Mutations in a nanobody modelled against a PilZ domain-containing protein

The target was a PilZ domain-containing protein from Nitrospirota.

Target sequence: MEKRKSRRIPVRLEAFILTGEKTYMGSIENVSEDGFEYLVESPIMVPEDFHYEKTVEIYFQIPSGEAVHMYCTVKWLSKRSSVDEPLTIGVKIAVPSPKFSGLIQTLDIVSVN

Starting nanobody binder, numbered sequentially along the chain: QVQLQESGGGLVQPGGSLRLSCAASGDISSFSSMGWYRQSPGKQRELVATIFSNGDIHHVYSVKGRFTISRENAKNAWYLQMNSLKPEDTGVYYCHAIITPDYESWGQGTQVTVSS

Computed backbone of the complex, before any changes:
Amino acid sequence: MEKRKSRRIPVRLEAFILTGEKTYMGSIENVSEDGFEYLVESPIMVPEDFHYEKTVEIYFQIPSGEAVHMYCTVKWLSKRSSVDEPLTIGVKIAVPSPKFSGLIQTLDIVSVN
Amino acid sequence: QVQLQESGGGLVQPGGSLRLSCAASGDISSFSSMGWYRQSPGKQRELVATIFSNGDIHHVYSVKGRFTISRENAKNAWYLQMNSLKPEDTGVYYCHAIITPDYESWGQGTQVTVSS
Repeated sequence: MEKRKSRRIPVRLEAFILTGEKTYMGSIENVSEDGFEYLVESPIMVPEDFHYEKTVEIYFQIPSGEAVHMYCTVKWLSKRSSVDEPLTIGVKIAVPSPKFSGLIQTLDIVSVN
Repeated sequence: QVQLQESGGGLVQPGGSLRLSCAASGDISSFSSMGWYRQSPGKQRELVATIFSNGDIHHVYSVKGRFTISRENAKNAWYLQMNSLKPEDTGVYYCHAIITPDYESWGQGTQVTVSS
């Protein structure tokens, strides 16, 4: 058990993940102060493109309209029976941007009562 | 510092075409992403199209097949070719670049009006 202070806030934010040579579309499914779960919705043409400790880049637009770009590290992947099943990854954000931290603060206010 | 300037906006009838240009001043030889956003009156700014550093291109569903983003490597410029324009495409179009995770730049916007 490596999770500590894993306060997860459910969200659905369209986002792009860049794994070096490939860009994937998907959605951020929940967020915390230093991480998120991401559902890969586009086809995965290179199965090893996602692996533990892989550095990836996340790009998305927060509801205010601002663009967010951060480096992240893959910390876990969902198990799949076949390459056709959707992949979910959990990531840790290297340095949370102020825009991302502000989004979390806004979501915390709404989720508290 | 990278500064961006849009041009090519204007008034056009439905079904018409426009080509937007974004000129960058400063070093844009390395970038994370570059693209176009738009903002309709009373709405939030939304993505239209993006070129990522690996060369991959994304167009949002509402413009796919009608708009084409492109980059001219010999110039510090990228473009948005807009065909089959509709009234719902009306808005201020902004070019945008993320040079590094900590540094992004926005243009000042160019008005596109599609009116019969």

All structures and binding effects here were computed rather than measured, and they may be mistaken.

Round 1. The starting design, the first incumbent, received Ser33→Asp/Phe52→Asp. Ser33 in CDR1 had rested against target Tyr59, and Phe52 in CDR2 against target Phe16, Thr23 and Tyr59. Predicted affinity fell, and the pair was dropped. The variant could not be placed reliably on the target. Carboxylates are costly to bury against aromatic rings, which may explain the loss, although the two mutations were not separated.

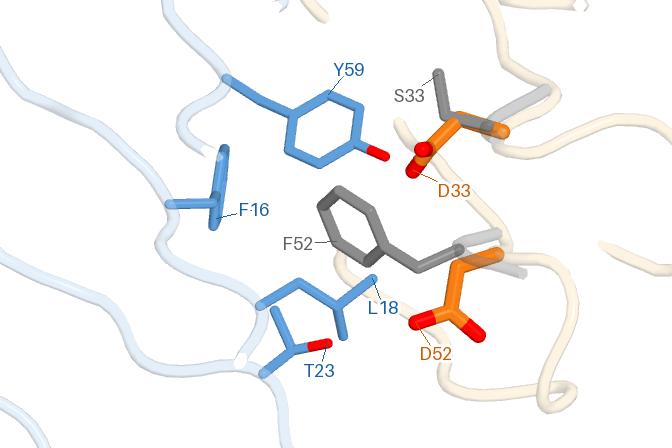
Ser33→Asp/Phe52→Asp on the earlier pose near target Phe16, Leu18, Thr23 and Tyr59, with old side chains gray, new ones orange and target residues blue. These views use one predicted model apiece and draw its polar contacts as dashes; the description keeps to bonds found in a majority of the models.

Round 2. Asn54→Leu/His58→Thr altered CDR2, where Asn54 had touched target Leu18 and hydrogen-bonded to target Thr23, and His58 had lain against target Phe16 and Met25. The pair was predicted to diminish binding and was discarded. No dependable binding geometry emerged. Leucine's side chain cannot hydrogen-bond and threonine covers less surface than a histidine ring, so either could have contributed.

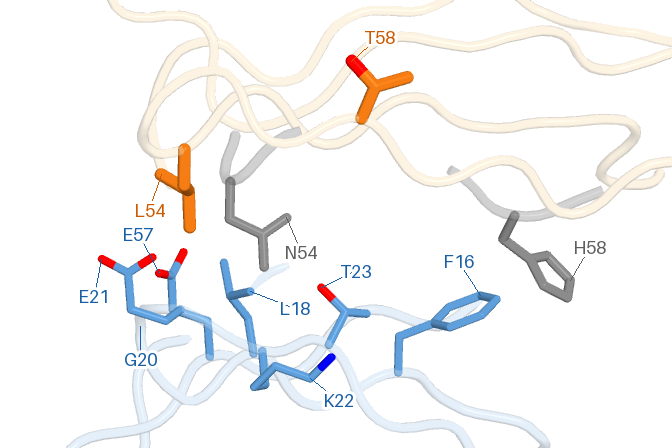
Asn54→Leu/His58→Thr on the earlier pose near target Phe16, Leu18, Glu21 and Thr23.

Round 3. Ser33→Tyr/Ile98→Ser replaced the CDR1 serine next to target Tyr59 and a CDR3 isoleucine that had leaned on target His69. Predicted affinity rose, and this variant became the incumbent. Tyr33 reached both target Tyr59 and His69, while Ser98 stayed against His69 and added a hydrogen bond to it. Binder Ser32 left target Tyr59 to hydrogen-bond with target Glu57, binder Tyr37 gained a hydrogen bond to that tyrosine, and binder Pro101 picked up target Met70. A large ring and a small polar neighbor plausibly shared the space around target His69 well, but neither could be credited alone.

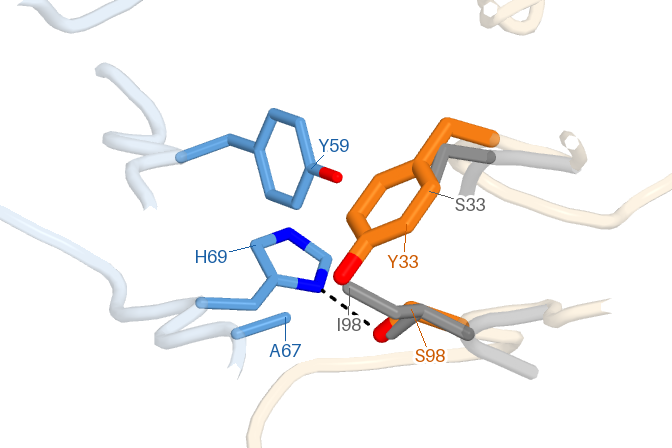
Ser33→Tyr/Ile98→Ser beside target Tyr59, Ala67 and His69.

Round 4. Ser32→Tyr/Ser98→Gly exchanged two serines, the first hydrogen-bonded to target Glu57 and the second to target His69. Predicted affinity fell sharply, leaving the incumbent in place. The model found no convincing pose. Glycine has no hydroxyl and tyrosine holds its own much farther from the backbone, so both bonds may have been lost.

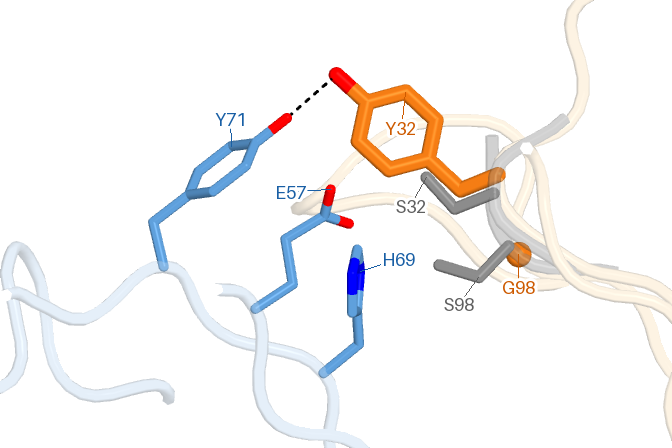
Ser32→Tyr/Ser98→Gly near target Glu57, His69 and Tyr71.

Round 5. Glu104→Trp changed a CDR3 residue that had formed a salt bridge with Lys99, on a target helix. This mutation was predicted to diminish binding and was not kept. The variant's position on the target was uncertain. A bulky, neutral indole cannot pair its charge with a lysine, which suggested that the salt bridge mattered.

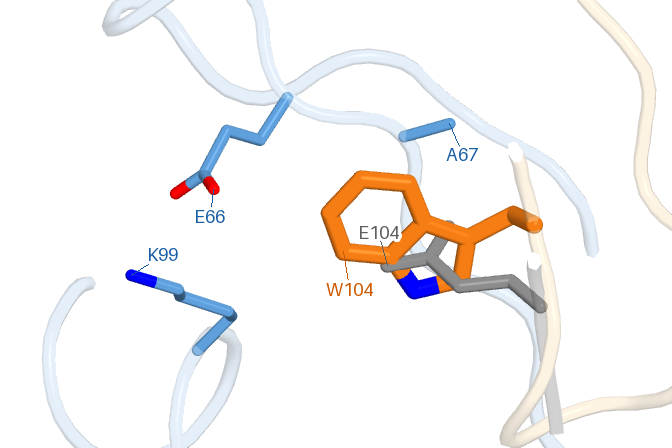
Glu104→Trp near target Glu66, Ala67 and Lys99.

Round 6. Phe52→Ile acted on the CDR2 ring that, in the incumbent, lay against target Phe16, Leu18, Thr23 and Tyr59. A large fall in predicted affinity ruled it out. No reliable complex was obtained. Because isoleucine is also hydrophobic, this patch probably needed the reach and flat face of an aromatic ring as well.

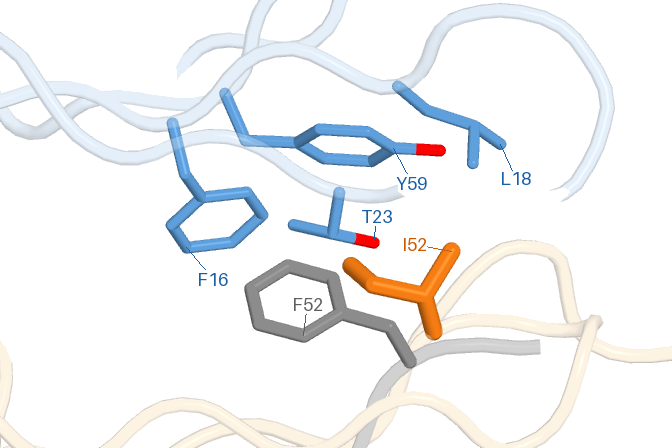
Phe52→Ile among target Phe16, Leu18, Thr23 and Tyr59.

Round 7. Ser98→Lys replaced the CDR3 serine that touched and hydrogen-bonded to target His69. It was predicted to diminish binding greatly, and serine stayed. The variant lacked a well-defined pose. Lysine can donate hydrogen bonds, but its long, charged side chain may not have fitted where binder Tyr33 also met the histidine.

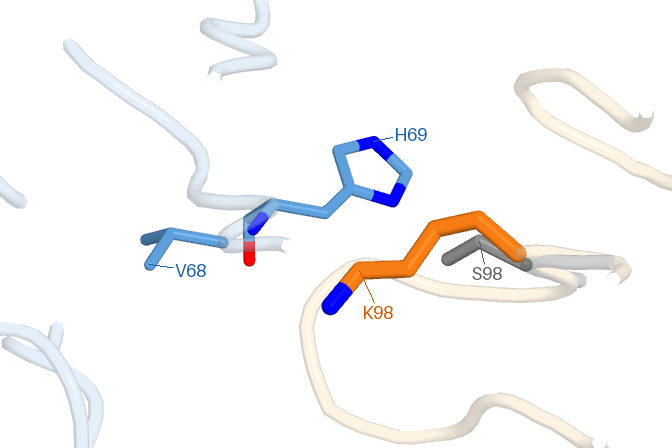
Ser98→Lys on the earlier pose beside target Val68 and His69.

Round 8. Ser98→Leu put a nonpolar side chain at the same contact with target His69. Predicted affinity dropped steeply, and the incumbent stood. Again the binding geometry was unresolved. The starting design had accommodated isoleucine here, but with serine at binder position 33. With Tyr33 present, crowding and loss of the hydrogen bond were plausible causes.

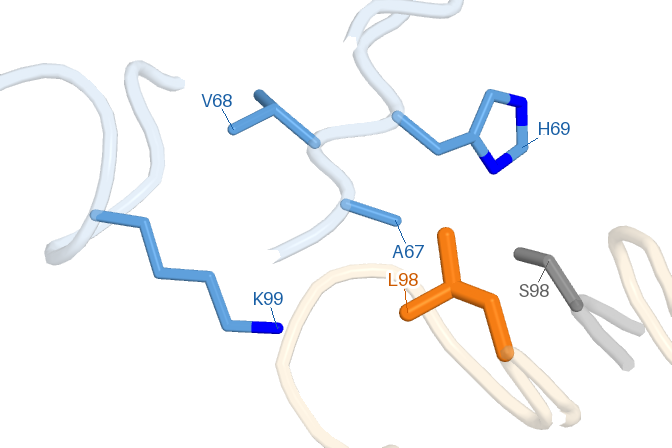
Ser98→Leu near target Ala67, Val68, His69 and Lys99.

Round 9. Tyr103→Glu changed a CDR3 residue that had made no lasting contact with the target. The mutation was predicted to boost binding and was carried forward. Glu103 made no lasting contact either, although binder Asp56, in CDR2, gained a salt bridge to target Lys22. An indirect effect on the loop was possible, but local contacts did not explain the gain.

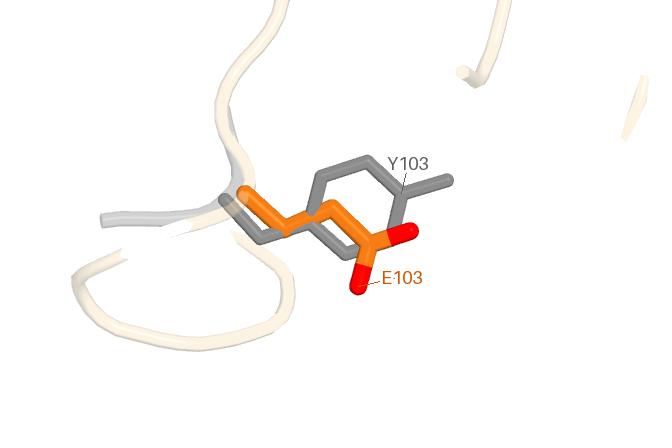
Tyr103→Glu, with no target residue close enough to be drawn.

Round 10. Phe52→Gln/Pro101→Val altered both CDR2 and CDR3. Phe52 had covered target Phe16, Leu18, Thr23 and Tyr59, and Pro101 had sat against target His69, Met70 and Tyr71. Predicted affinity fell far below the incumbent's, and both mutations were rejected. No trustworthy pose was found. Losing the aromatic ring could have sufficed, as in round 6, so the cost of losing the rigid proline remained unknown.

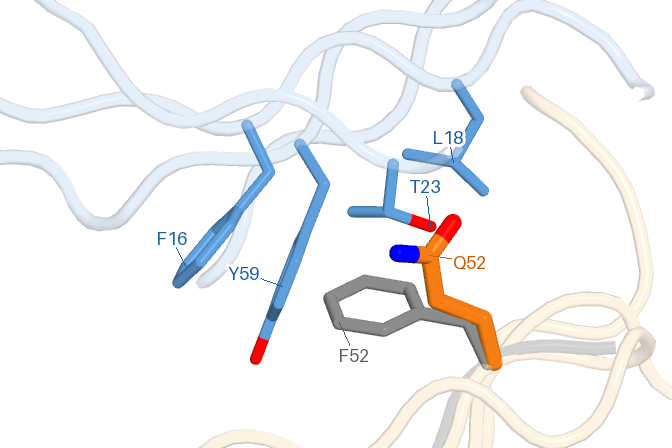
Phe52→Gln on the earlier pose among target Phe16, Leu18, Thr23 and Tyr59.

Round 11. Ser29→Arg/Ser30→Arg placed positive charges at CDR1 positions that had not steadily touched the target. Predicted affinity rose, making this the new incumbent. Neither arginine settled against the target, but binder His96 in CDR3 came to rest on target Ala67. The contacts gave no direct explanation. A simple preference for net charge seemed unlikely, since round 9 had gained by adding the opposite charge.

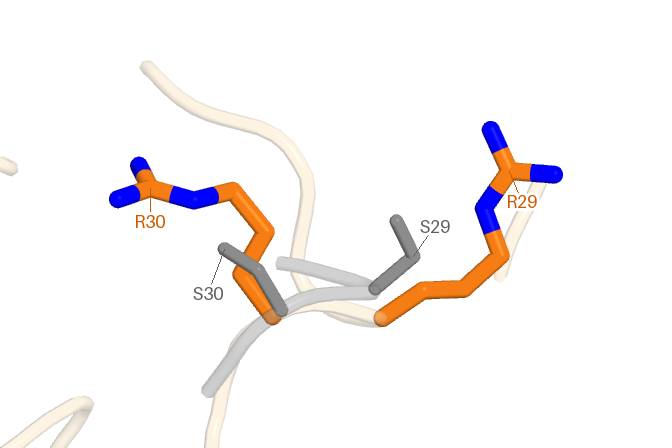
Ser29→Arg/Ser30→Arg, with no target residue near enough to be shown.

Round 12. In Thr50→Pro/Glu104→Tyr, the CDR2 threonine had only grazed target Tyr59, whereas the CDR3 glutamate had paired with target Lys99. The combination was predicted to diminish binding severely and was set aside. It could not be positioned with confidence. Tyrosine removed the negative charge, as tryptophan had in round 5, and proline may also have distorted the binder's backbone.

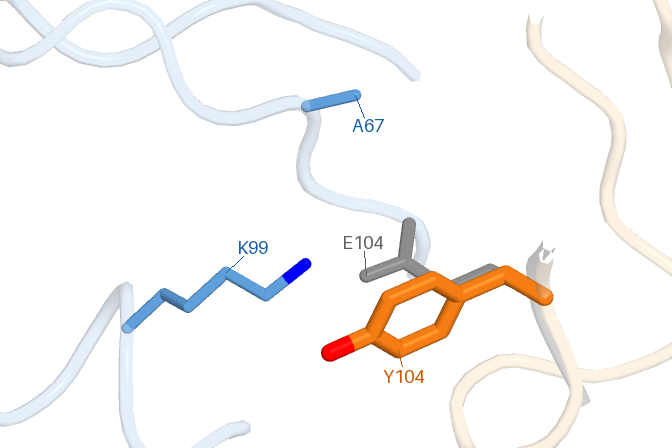
Glu104→Tyr near target Ala67 and Lys99.

Round 13. Tyr33→Gln/Glu104→Asp replaced the ring spanning target Tyr59 and His69 and shortened the acid paired with target Lys99. Predicted affinity fell, so the incumbent was retained. Asp104 preserved the salt bridge, but Gln33 touched only target Tyr59. Binder Ser32 and Tyr37 lost their hydrogen bonds to target Glu57 and Tyr59, respectively, and binder Phe52 lost target Leu18. This pattern pointed toward the missing ring, though it did not exclude a cost from aspartate.

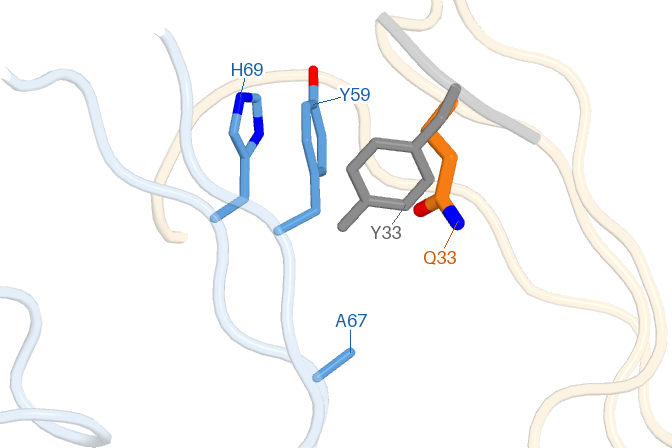
Tyr33→Gln beside target Tyr59, Ala67 and His69.

Round 14. Ser32→Gly/Asp56→Leu removed two polar side chains. Ser32 in CDR1 had hydrogen-bonded to target Glu57, and Asp56 in CDR2 to both the backbone and side chain of target Thr23. The pair was predicted to diminish binding and was not adopted. The nanobody shifted, with Gly32 just brushing target Leu18 and Leu56 lying against target Phe16 and Thr23. Binder Tyr33 gained a hydrogen bond to target His69, and framework Leu47 gained contact with target Gln61 and a backbone hydrogen bond to target Gly65. However, framework Tyr37 and Arg45 lost their hold on target Gln61, and Tyr37 also lost its bond to target Tyr59. The new contacts apparently did not make up for the lost polar anchors.

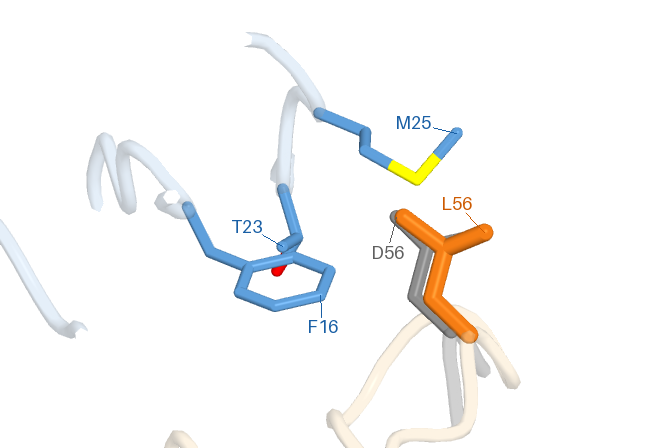
Asp56→Leu near target Phe16, Thr23 and Met25, with the old binder overlaid on the new pose.

Round 15. Tyr33→His/Pro101→Ala changed two residues that had shared target His69, with Tyr33 also touching target Tyr59 and Pro101 also touching target Met70 and Tyr71. Predicted affinity fell markedly, and the incumbent remained. The modelled complex was too uncertain to assign contacts. Both replacements were smaller and may have left this strand poorly covered, but their separate effects were unknown.

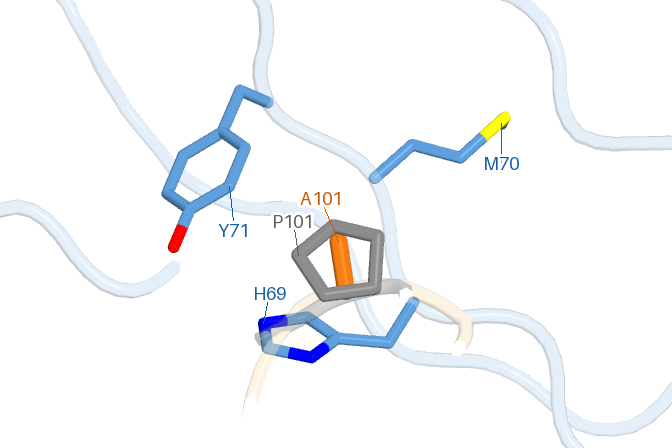
Pro101→Ala beside target His69, Met70 and Tyr71.

Round 16. Tyr33→Arg exchanged the CDR1 ring on target Tyr59 and His69 for a flexible, positive side chain. It was predicted to diminish binding substantially and was discarded. The pose moved, Arg33 kept only target Tyr59, and binder Ser32 lost its hydrogen bond to target Glu57. As a single mutation, this supported the inference that tyrosine's broad ring, bridging both target residues, helped seat CDR1.

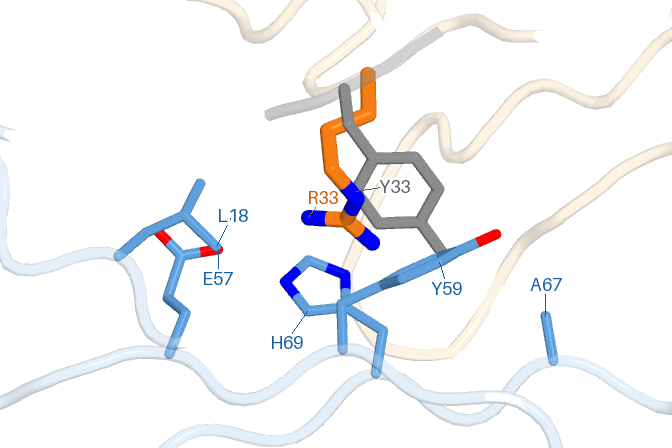
Tyr33→Arg near target Leu18, Glu57, Tyr59, Ala67 and His69.

The best design was that of round 11, carrying Ser29→Arg/Ser30→Arg/Ser33→Tyr/Ile98→Ser/Tyr103→Glu. Its predicted affinity was far above that of the start, although its modelled interface was only moderately confident.

Final sequence: QVQLQESGGGLVQPGGSLRLSCAASGDIRRFSYMGWYRQSPGKQRELVATIFSNGDIHHVYSVKGRFTISRENAKNAWYLQMNSLKPEDTGVYYCHASITPDEESWGQGTQVTVSS

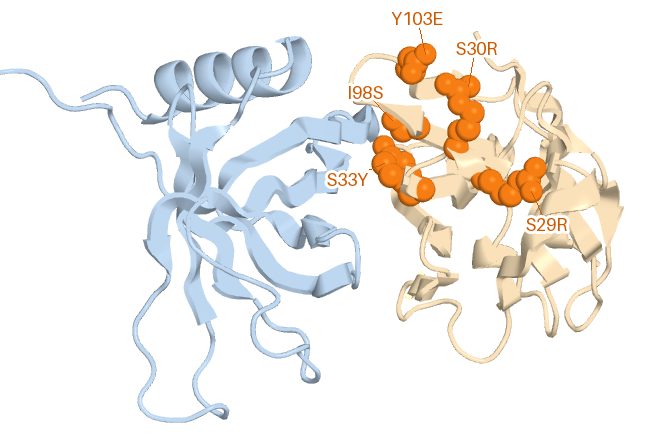
The final complex, with the target pale blue, the binder pale orange and side chains that differ from the start as orange spheres.

Against this target's strands, the predictions favored aromatic rings at two binder positions: Phe52 over target Phe16, Leu18, Thr23 and Tyr59, and Tyr33 across target Tyr59 and His69. Alongside Tyr33, they favored a small hydrogen-bonding residue, Ser98, at target His69, and they favored an acid at binder position 104 facing target Lys99.

Evidence from paired mutations alone supported keeping binder Ser32, Asn54 and Asp56 as polar partners for target Glu57, the Glu21 backbone and Thr23, respectively. The same held for binder His58 on target Phe16 and Met25, and binder Pro101 on target His69 through Tyr71. Framework Tyr37, Arg45 and Leu47 contacted the target but were never varied. The charged binder residues at 29, 30 and 103 accompanied predicted gains without steady contacts of their own.

The predictions disfavored replacing either aromatic ring with an aliphatic, polar or charged side chain, enlarging binder position 98 while Tyr33 was present, and trading the acid at 104 for an aromatic residue.